Engineer: How does an antibody grip a surface where glutamines and exposed backbone need hydrogen bonds, while prolines and aromatic rings offer scattered nonpolar patches? That is the problem at this site on isochorismatase from Thiopseudomonas alkaliphila.

The target is: MLMTAEQSLLLLIDMQDKLVAAVDQPQQLVANCQWLLKLSQLLKVPIAATEQYAKGIGPTVAALQPYLEQVTVVDKTVFSCLASADFSQHYPLAQYQQFVLCGIEAHACILQTALQLLAQNKQVFVVVDSISARQPQDTHYALQRMQQQGAVLVTKEMVGFEWLRDAKHPAFKTFSQEFLR

The starting Fv is: VH: DVQLQESGPSLVKPSQTLSLTCSVTGDSVENQKWSWIRKFPGNRLEYMGYVGYNDYASYNPSLKSRISITRDTSKNQYYLDLNSVTTEDTATYYCANEPFDYWGQGTLVTVSA VL: DIVLTQSPATLSVTPGNSVSLSCRASQSVNIVLHWYQQKSHESPRLLIKYASNLESGIPSRFSGSGSGTDFTLSINSVETEDFGMYFCQQTFLKPYTFGGGTKLEIK

Computed backbone of the complex, before any changes:
């Protein structure tokens, strides 16, 4: 099943300074998440964002904040976003069919969220170049487990092309010039 | 139990900076996101912005170049600075936490020549 | 910005009767709409979160309903302590916005 802009929710999970500093390839991770946020704004795909225990861990990295100005970031202490009452009330599952996941950590909050979304018969797309963990091995096995349970592994450019669908899309010129450099 | 109290001038001249203080008791200012809301004559409420963890602040775009919200953890206070005020900034100013279950009593600030 | 339109602007009611207050959003806010009461010379008081969740300590005569763009606050058997201003607020998207308010007054 292809992603559609009309059915997708981009979910940015726990991209907080203290967590990001410890993961594999943190600079590339931030750049790729920023790319996805900019794409979602261009194509008017709704963005949800979470933070893990922000009181102790701190807020989302500064580089992403300009793209979250209209987003109410949901604070949680549970690992799966679906286990958070605040998240579920802010983003009721009935309103979204396709969940496009990015952020950290692949084997913790990403994994548990992905598996619970799949259990609710949602289509889950994991943007593999836009997730990370402290150990690459944790990312590797988390992706394998999510795929075995029915998650679709994609790259950020797959997200862009599938949401656009057609080179005649009004936003395609901007996408080509600003995202495909 | 969290308590919030606004303090500052009740009269400010146009073009000056409006500066208010919110004193927090019953919790550390480090522990929540803290916001400013104002109520204009005629009962219109406006969310102004907040300051939160690691001193990150976010502002209503309608105020963006004029507003600053900061905090001082040693005094357990947070602050509003609104630059270049006009008579249209006359309002009752409230401090509140996010998720808005604790509010200060409000302080009326009049902007007049 | 998401505009919240409250109606009526003023509602006169005899104590003991029931009323409904309306809040309409300019675009969907899902269920992320909250209701506040503000009496003269007081701060706003949170009554209902997420369209229908009654806050602790709020009398059960208050209830809320709605989703998307149309929301209702209902007060069954209005008491004299209920008179004052009522505001809706959305926190679905920033900037957070409030409705213009409904004044509930004695008939």
């Amino acid at each position: 099943m292809l992603m559609t802009a009309e059915q997708s929710l981009l979910l940015l999970i726990d991209m907080q300074d203290k967590l990001v500093a410890a993961v594999d390839q943190p600079q590339q991770l931030v750049a790729n998440c920023q790319w996805l946020l900019k794409l979602s704004q261009l194509l008017k795909v709704p963005i949800a964002a979470t933070e893990q225990y922000a009181k102790g861990i701190g807020p989302t990295v500064a580089a992403l904040q300009p793209y979250l100005e209209q987003v109410t970031v949901v604070d949680k202490t549970v690992f799966s976003c679906l286990a958070s009452a605040d998240f579920s009330q802010h983003y009721p599952l009935a309103q979204y069919q396709q969940f496009v996941l990015c952020g950290i950590e692949a084997h913790a909050c990403i994994l548990q969220t992905a598996l619970q979304l799949l259990a609710q018969n949602k289509q889950v797309f994991v943007v593999v170049d836009s997730i990370s963990a402290r150990q690459p091995q944790d990312t590797h096995y988390a992706l394998q487990r999510m795929q075995q349970q029915g998650a679709v592994l994609v790259t950020k450019e797959m997200v862009g092309f599938e949401w656009l669908r057609d080179a005649k899309h009004p936003a395609f010129k901007t996408f080509s010039q600003e995202f495909l450099r | 139990d969290v308590q919030l109290q606004e303090s500052g001038p009740s009269l400010v001249k146009p073009s000056q900076t409006l500066s208010l203080t919110c004193s927090v008791t019953g919790d550390s200012v480090e522990n929540q996101k803290w916001s400013w809301i104002r109520k204009f004559p005629g009962n219109r409420l406006e969310y102004m912005g907040y300051v939160g963890y690691n001193d990150y602040a976010s502002y209503n775009p309608s105020l963006k170049s004029r507003i600053s919200i900061t905090r001082d953890t040693s005094k357990n206070q947070y602050y509003l600075d609104l630059n270049s005020v006009t008579t249209e900034d006359t309002a009752t100013y409230y401090c509140a936490n996010e998720p808005f279950d604790y509010w200060g009593q409000g302080t009326l600030v009049t902007v007049s020549a | 910005d998401i505009v919240l339109t409250q109606s009526p602007a003023t509602l006169s009611v005899t104590p003991g009767n029931s009323v409904s207050l309306s809040c309409r959003a300019s675009q969907s806010v899902n269920i992320v709409l909250h209701w506040y009461q503000q009496k003269s010379h007081e701060s706003p008081r949170l009554l209902i979160k997420y369209a229908s969740n009654l806050e602790s300590g709020i009398p059960s005569r208050f209830s809320g309903s709605g989703s998307g763009t149309d929301f209702t606050l209902s007060i069954n058997s209005v008491e004299t302590e209920d008179f004052g201003m009522y505001f809706c607020q959305q926190t679905f998207l920033k900037p957070y916005t409030f409705g213009g308010g409904t004044k509930l007054e004695i008939k």

Analyst: Every structure and effect here is predicted, with no binding measurements involved. HC and LC mark the antibody's heavy and light chains, and numbering is sequential along each chain.

Engineer: Should HC N54→S + LC N30→G be considered a downgrade from the starting design, our incumbent?

Analyst: No, it is predicted to be a lateral move, so the incumbent stays. HC S54 only grazes target P59, and LC G30 gives up contacts with target H90, P92, Q95 and Y96. LC I31 picks up P92, which may compensate.

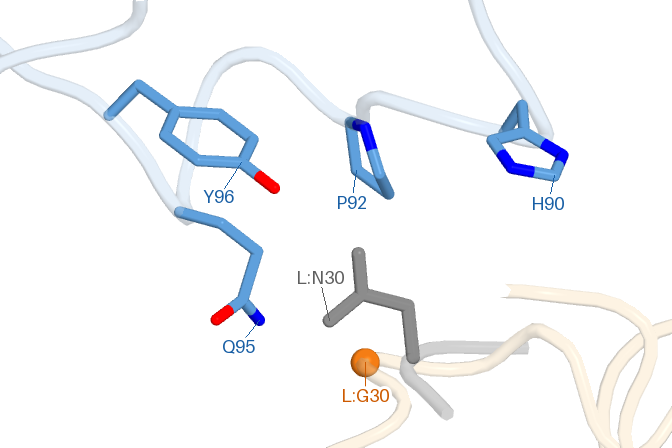
LC N30→G beside target H90, P92, Q95 and Y96, with the old side chain gray, the new orange and the target blue. Throughout, dashed lines are the polar contacts of just the one model drawn; only those that persist from model to model count as bonds in the text.

Engineer: Does HC Y53→R + HC Y56→G improve binding, or is it a liability?

Analyst: It's a severe predicted liability, leaving no reliable pose. HC Y53 lies against target A54 and K55, and HC Y56 hydrogen-bonds to target Q65. Losing both rings probably removes important packing.

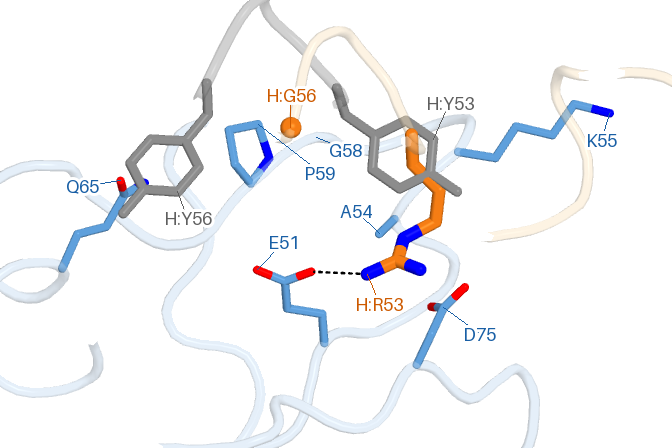
HC Y53→R + HC Y56→G near target A54, K55, P59 and Q65.

Engineer: I need a binder at least as good as the incumbent. Does HC Y56→F + LC L93→M clear that bar?

Analyst: Yes, and it is predicted to surpass it, becoming the incumbent. Without the hydroxyl, HC F56 loses its hydrogen bond to target Q65 but rests against both Q65 and P59. LC M93 settles against target Q70, which leucine only brushes. Either packing gain could be responsible.

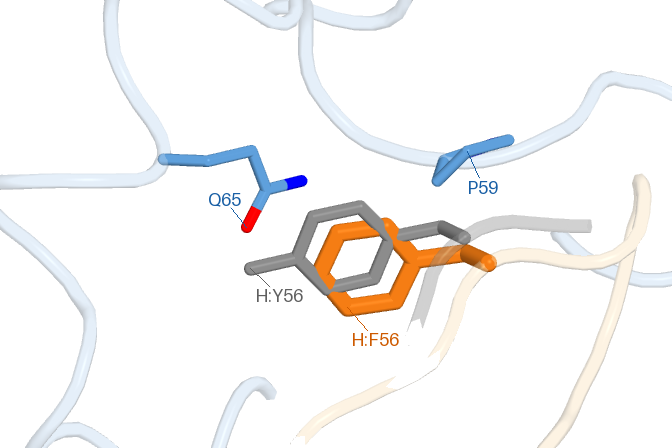
HC Y56→F with target P59 and Q65.

Engineer: Can LC T91→N + LC K94→W out-bind the incumbent?

Analyst: No, it is predicted to fall far short, with no dependable placement. The original residues make backbone hydrogen bonds to target T72 and Q70, respectively. New side chains may disturb the loop shape those bonds need.

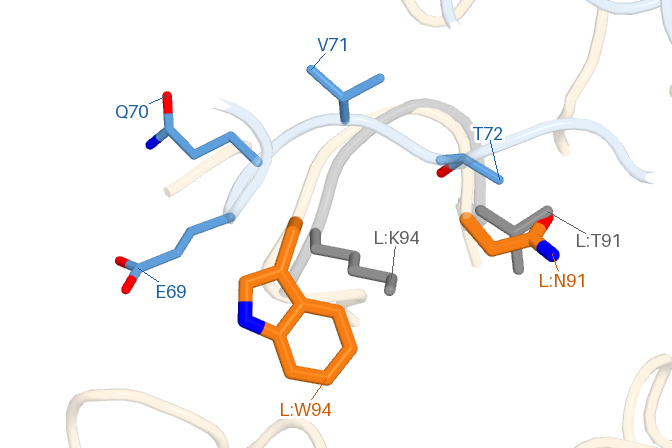
LC T91→N + LC K94→W overlaid on the incumbent's pose, near target E69 through T72.

Engineer: Is LC T91→Q + LC K94→H a downgrade?

Analyst: Yes, a large computed downgrade. No convincing complex forms to preserve those backbone bonds. Histidine is smaller than tryptophan, so tryptophan's bulk alone is unlikely to explain both results.

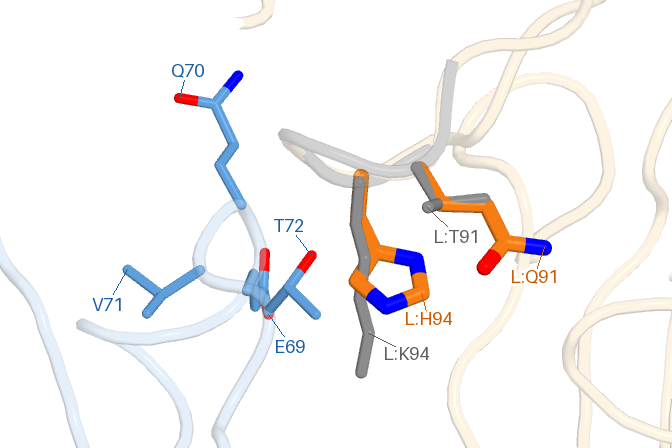
LC T91→Q + LC K94→H overlaid on the incumbent's pose, near target E69 through T72.

Engineer: Does LC Y50→Q + LC K94→S help binding or hurt it?

Analyst: It is expected to hurt badly, and the pose becomes uncertain. The mutant removes a ring lying against target Q89 and shortens the side chain lying along target Q70. Keeping LC T91 does not rescue it.

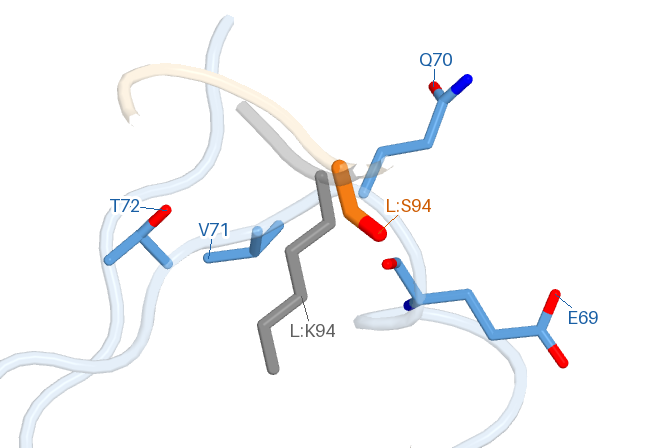
LC K94→S overlaid on the incumbent's pose, near target E69 through T72.

Engineer: Is LC Y50→F + LC K94→Y at least as good as the incumbent?

Analyst: No, predicted binding falls far below it. Phenylalanine keeps a ring for target Q89, yet no clear pose emerges. Losing LC K94 is the common thread, suggesting its long, flexible chain suits target Q70, though it never changes alone.

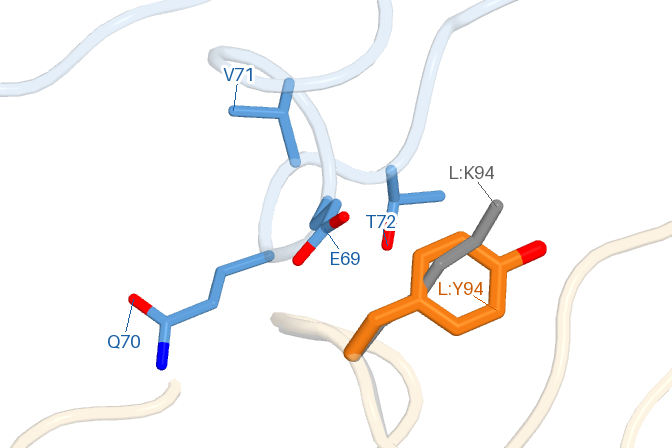
LC K94→Y overlaid on the incumbent's pose, near target E69 through T72.

Engineer: Can LC F92→W + LC Y96→L beat the incumbent?

Analyst: No, it is modelled as far weaker and cannot be placed reliably. LC F92 sits against target H90 and bonds through its backbone to target T72 and H90, whereas LC Y96 hardly reaches T72. Crowding by tryptophan is plausible but unproven.

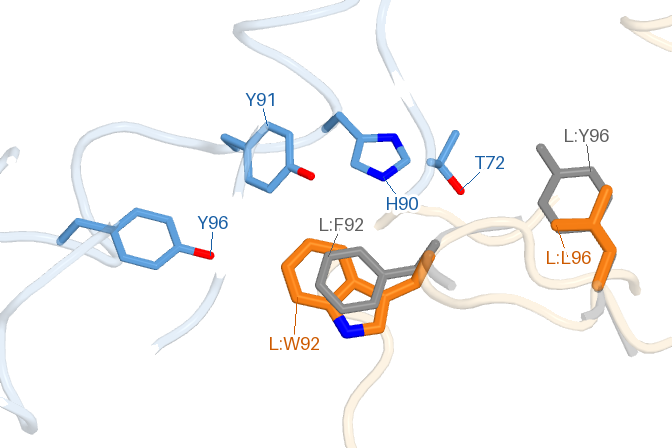
LC F92→W + LC Y96→L with target T72, H90, Y91 and Y96.

Engineer: Should we count HC N31→W + LC F92→H as a downgrade?

Analyst: Yes, a steep one in the predictions, with the pose unresolved. HC N31's hydrogen-bonding amide beside target K55 becomes a bulky ring, and the ring facing target H90 turns polar. Either could do the damage.

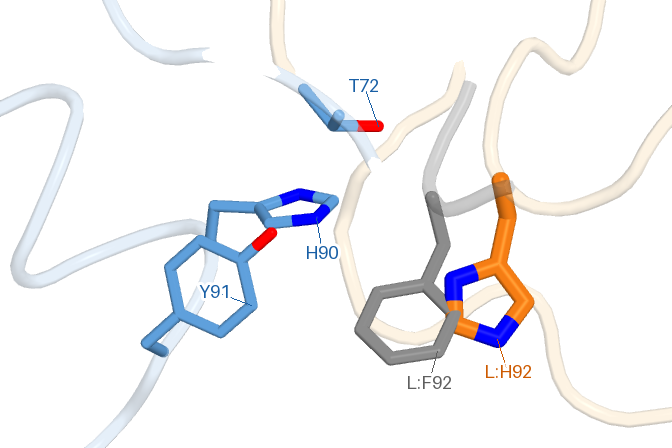
LC F92→H with target T72, H90 and Y91.

Engineer: Is LC N30→H + LC I31→T an improvement or a liability?

Analyst: It improves predicted binding and becomes the incumbent. LC H30 keeps the bond to target H90's backbone and the packing against P92 and Q95, trading a hydrogen bond to Q95 for contact with target Y96. LC T31 hydrogen-bonds to target Q89, where isoleucine only packs. Nearby, LC Y50 gains a bond to target D86, and LC T91 takes over LC F92's backbone bond to target H90.

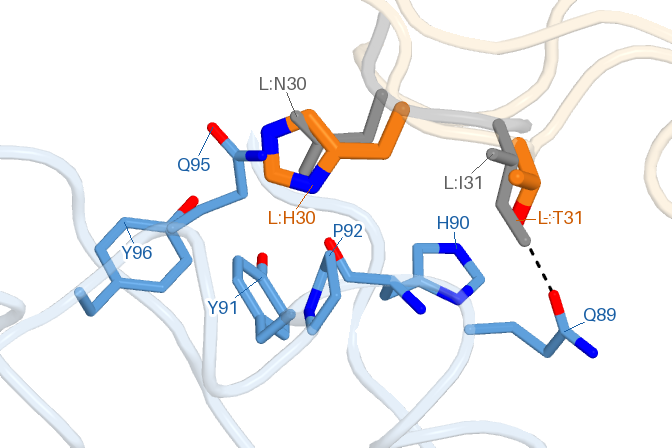
LC N30→H + LC I31→T with target Q89, H90, P92, Q95 and Y96.

Engineer: Does HC N54→D + LC H30→G meet the incumbent's standard?

Analyst: No, it is predicted to fall short. HC D54 still rests on target P59, but LC G30 loses histidine's hold on target H90, P92, Q95 and Y96. Since glycine is tolerated in place of asparagine earlier, histidine seems to contribute more.

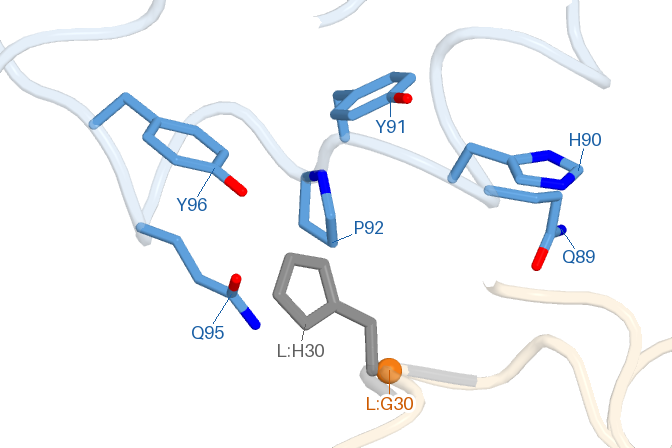
LC H30→G with target H90, P92, Q95 and Y96.

Engineer: Can LC V32→I + LC M93→T out-bind the incumbent?

Analyst: No, its computed binding is far poorer, without a trustworthy pose. LC V32 fits against target H90, where isoleucine might crowd, and threonine may lack methionine's reach toward target Q70.

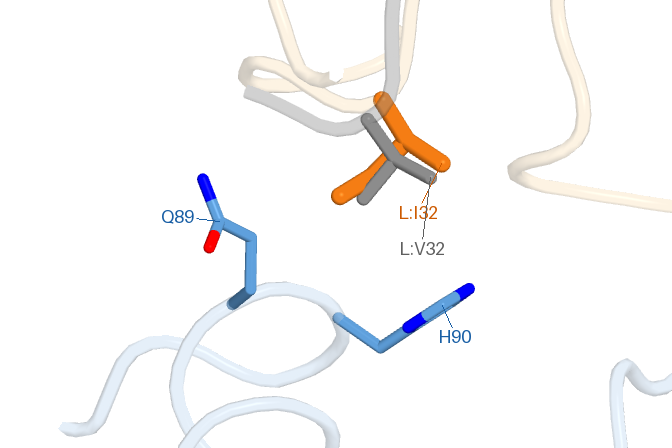
LC V32→I with target Q89 and H90.

Engineer: Would HC P99→K + LC Y50→G be a downgrade?

Analyst: No, a predicted upgrade, and the new incumbent. LC G50 gives up tyrosine's bond to target D86 and its packing against target Q89, instead bonding to Q89 through the backbone. LC V32 now touches that glutamine too, perhaps because removing the ring makes room. HC position 99 makes no lasting target contact before or after, so contacts cannot explain any part it plays.

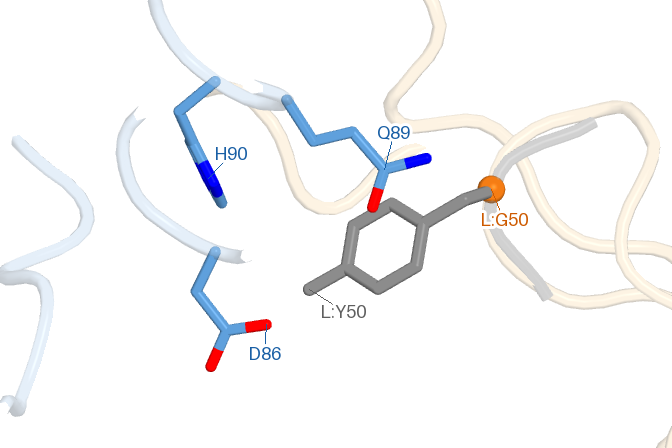
LC Y50→G with target D86, Q89 and H90.

Engineer: Does LC F92→L + LC Y96→R improve binding, or is it a liability?

Analyst: It's a major predicted liability. LC L92 retains the contacts with target T72 and H90, and LC R96, like tyrosine, only skims T72. However, LC G50 loses its bond to target Q89 and LC M93 leaves target Q70, while LC K94 gains target V71. That suggests an unfavorable shift across the interface.

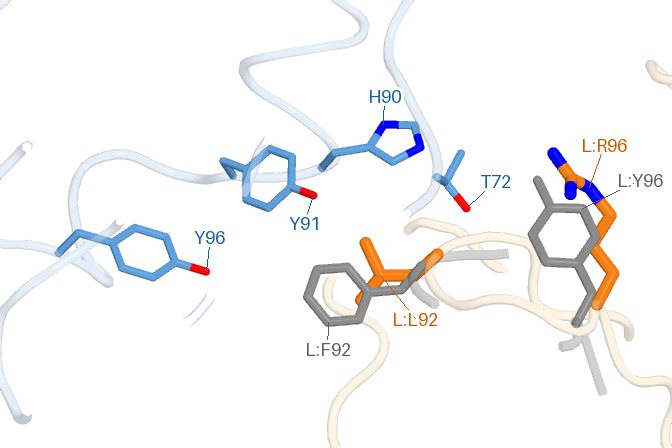
LC F92→L + LC Y96→R with target T72, H90, Y91 and Y96.

Engineer: Does HC F56→R + LC H30→G at least match the incumbent?

Analyst: No, it is expected to bind less well. HC R56 leaves target Q65 but keeps P59, adding a salt bridge to D17, packing against A62 and a bond to T60's backbone. These gains apparently cannot offset losing LC H30's contacts, although arginine may carry its own cost.

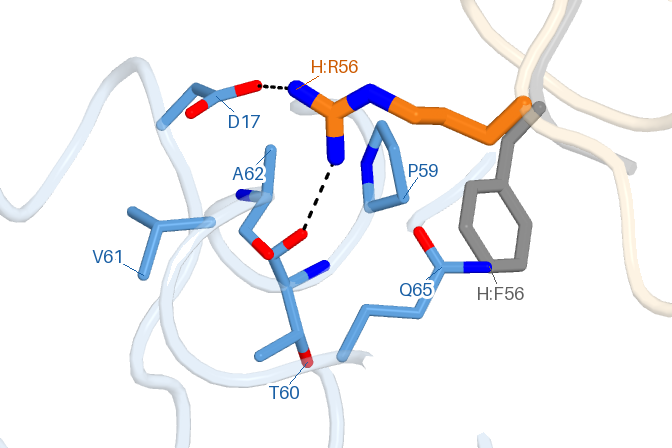
HC F56→R with target D17, P59, T60, A62 and Q65.

Engineer: Can HC F56→N + LC F92→A bind more tightly than the incumbent?

Analyst: No, it is predicted to fall far short. HC N56 keeps target P59 but loses Q65. LC A92 keeps its backbone bond to target T72 but no longer covers H90, and LC H30 loses its bond to H90 and its packing against target Y96. The backbone bond alone appears insufficient.

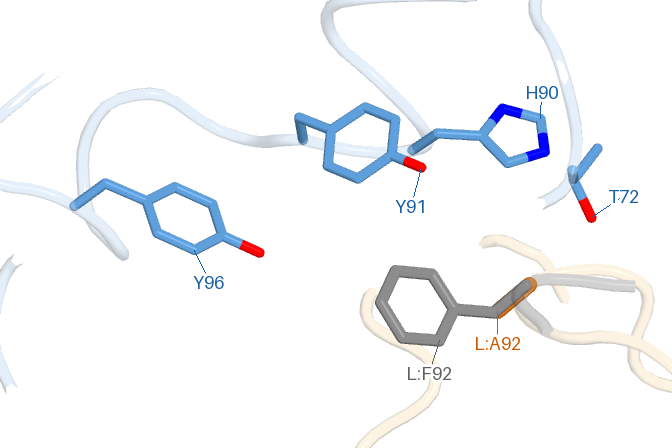
LC F92→A with target T72, H90, Y91 and Y96.

Engineer: Which design comes out best overall?

Analyst: The one carrying HC Y56→F + HC P99→K + LC N30→H + LC I31→T + LC Y50→G + LC L93→M. It is predicted to bind far better than the start, with a confidently modelled interface.

Its sequence is: VH: DVQLQESGPSLVKPSQTLSLTCSVTGDSVENQKWSWIRKFPGNRLEYMGYVGYNDFASYNPSLKSRISITRDTSKNQYYLDLNSVTTEDTATYYCANEKFDYWGQGTLVTVSA VL: DIVLTQSPATLSVTPGNSVSLSCRASQSVHTVLHWYQQKSHESPRLLIKGASNLESGIPSRFSGSGSGTDFTLSINSVETEDFGMYFCQQTFMKPYTFGGGTKLEIK

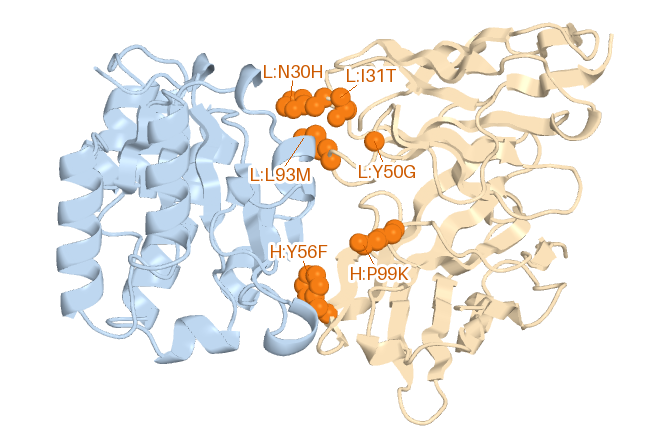
The whole final complex, with the target pale blue, the binder pale orange and side chains that differ from the start as orange spheres.

Engineer: What does this target want from a binder?

Analyst: The predictions favor backbone hydrogen bonds supported by well-fitted side chains. LC T91, F92 and K94 bond to target Q70, T72 and H90, with a phenyl ring against H90 and the long chains of LC M93 and K94 along Q70. LC H30 supplies a polar ring near target P92 and Y96, while small LC T31, V32 and G50 surround target Q89. HC Y53 and F56 lay aromatic rings against target A54, K55, P59 and Q65.

They disfavor replacing LC F92 or K94, cutting LC H30 to glycine, removing both of those HC rings, or enlarging LC V32 while shortening LC M93. Because the mutations come in pairs, each individual preference remains an inference.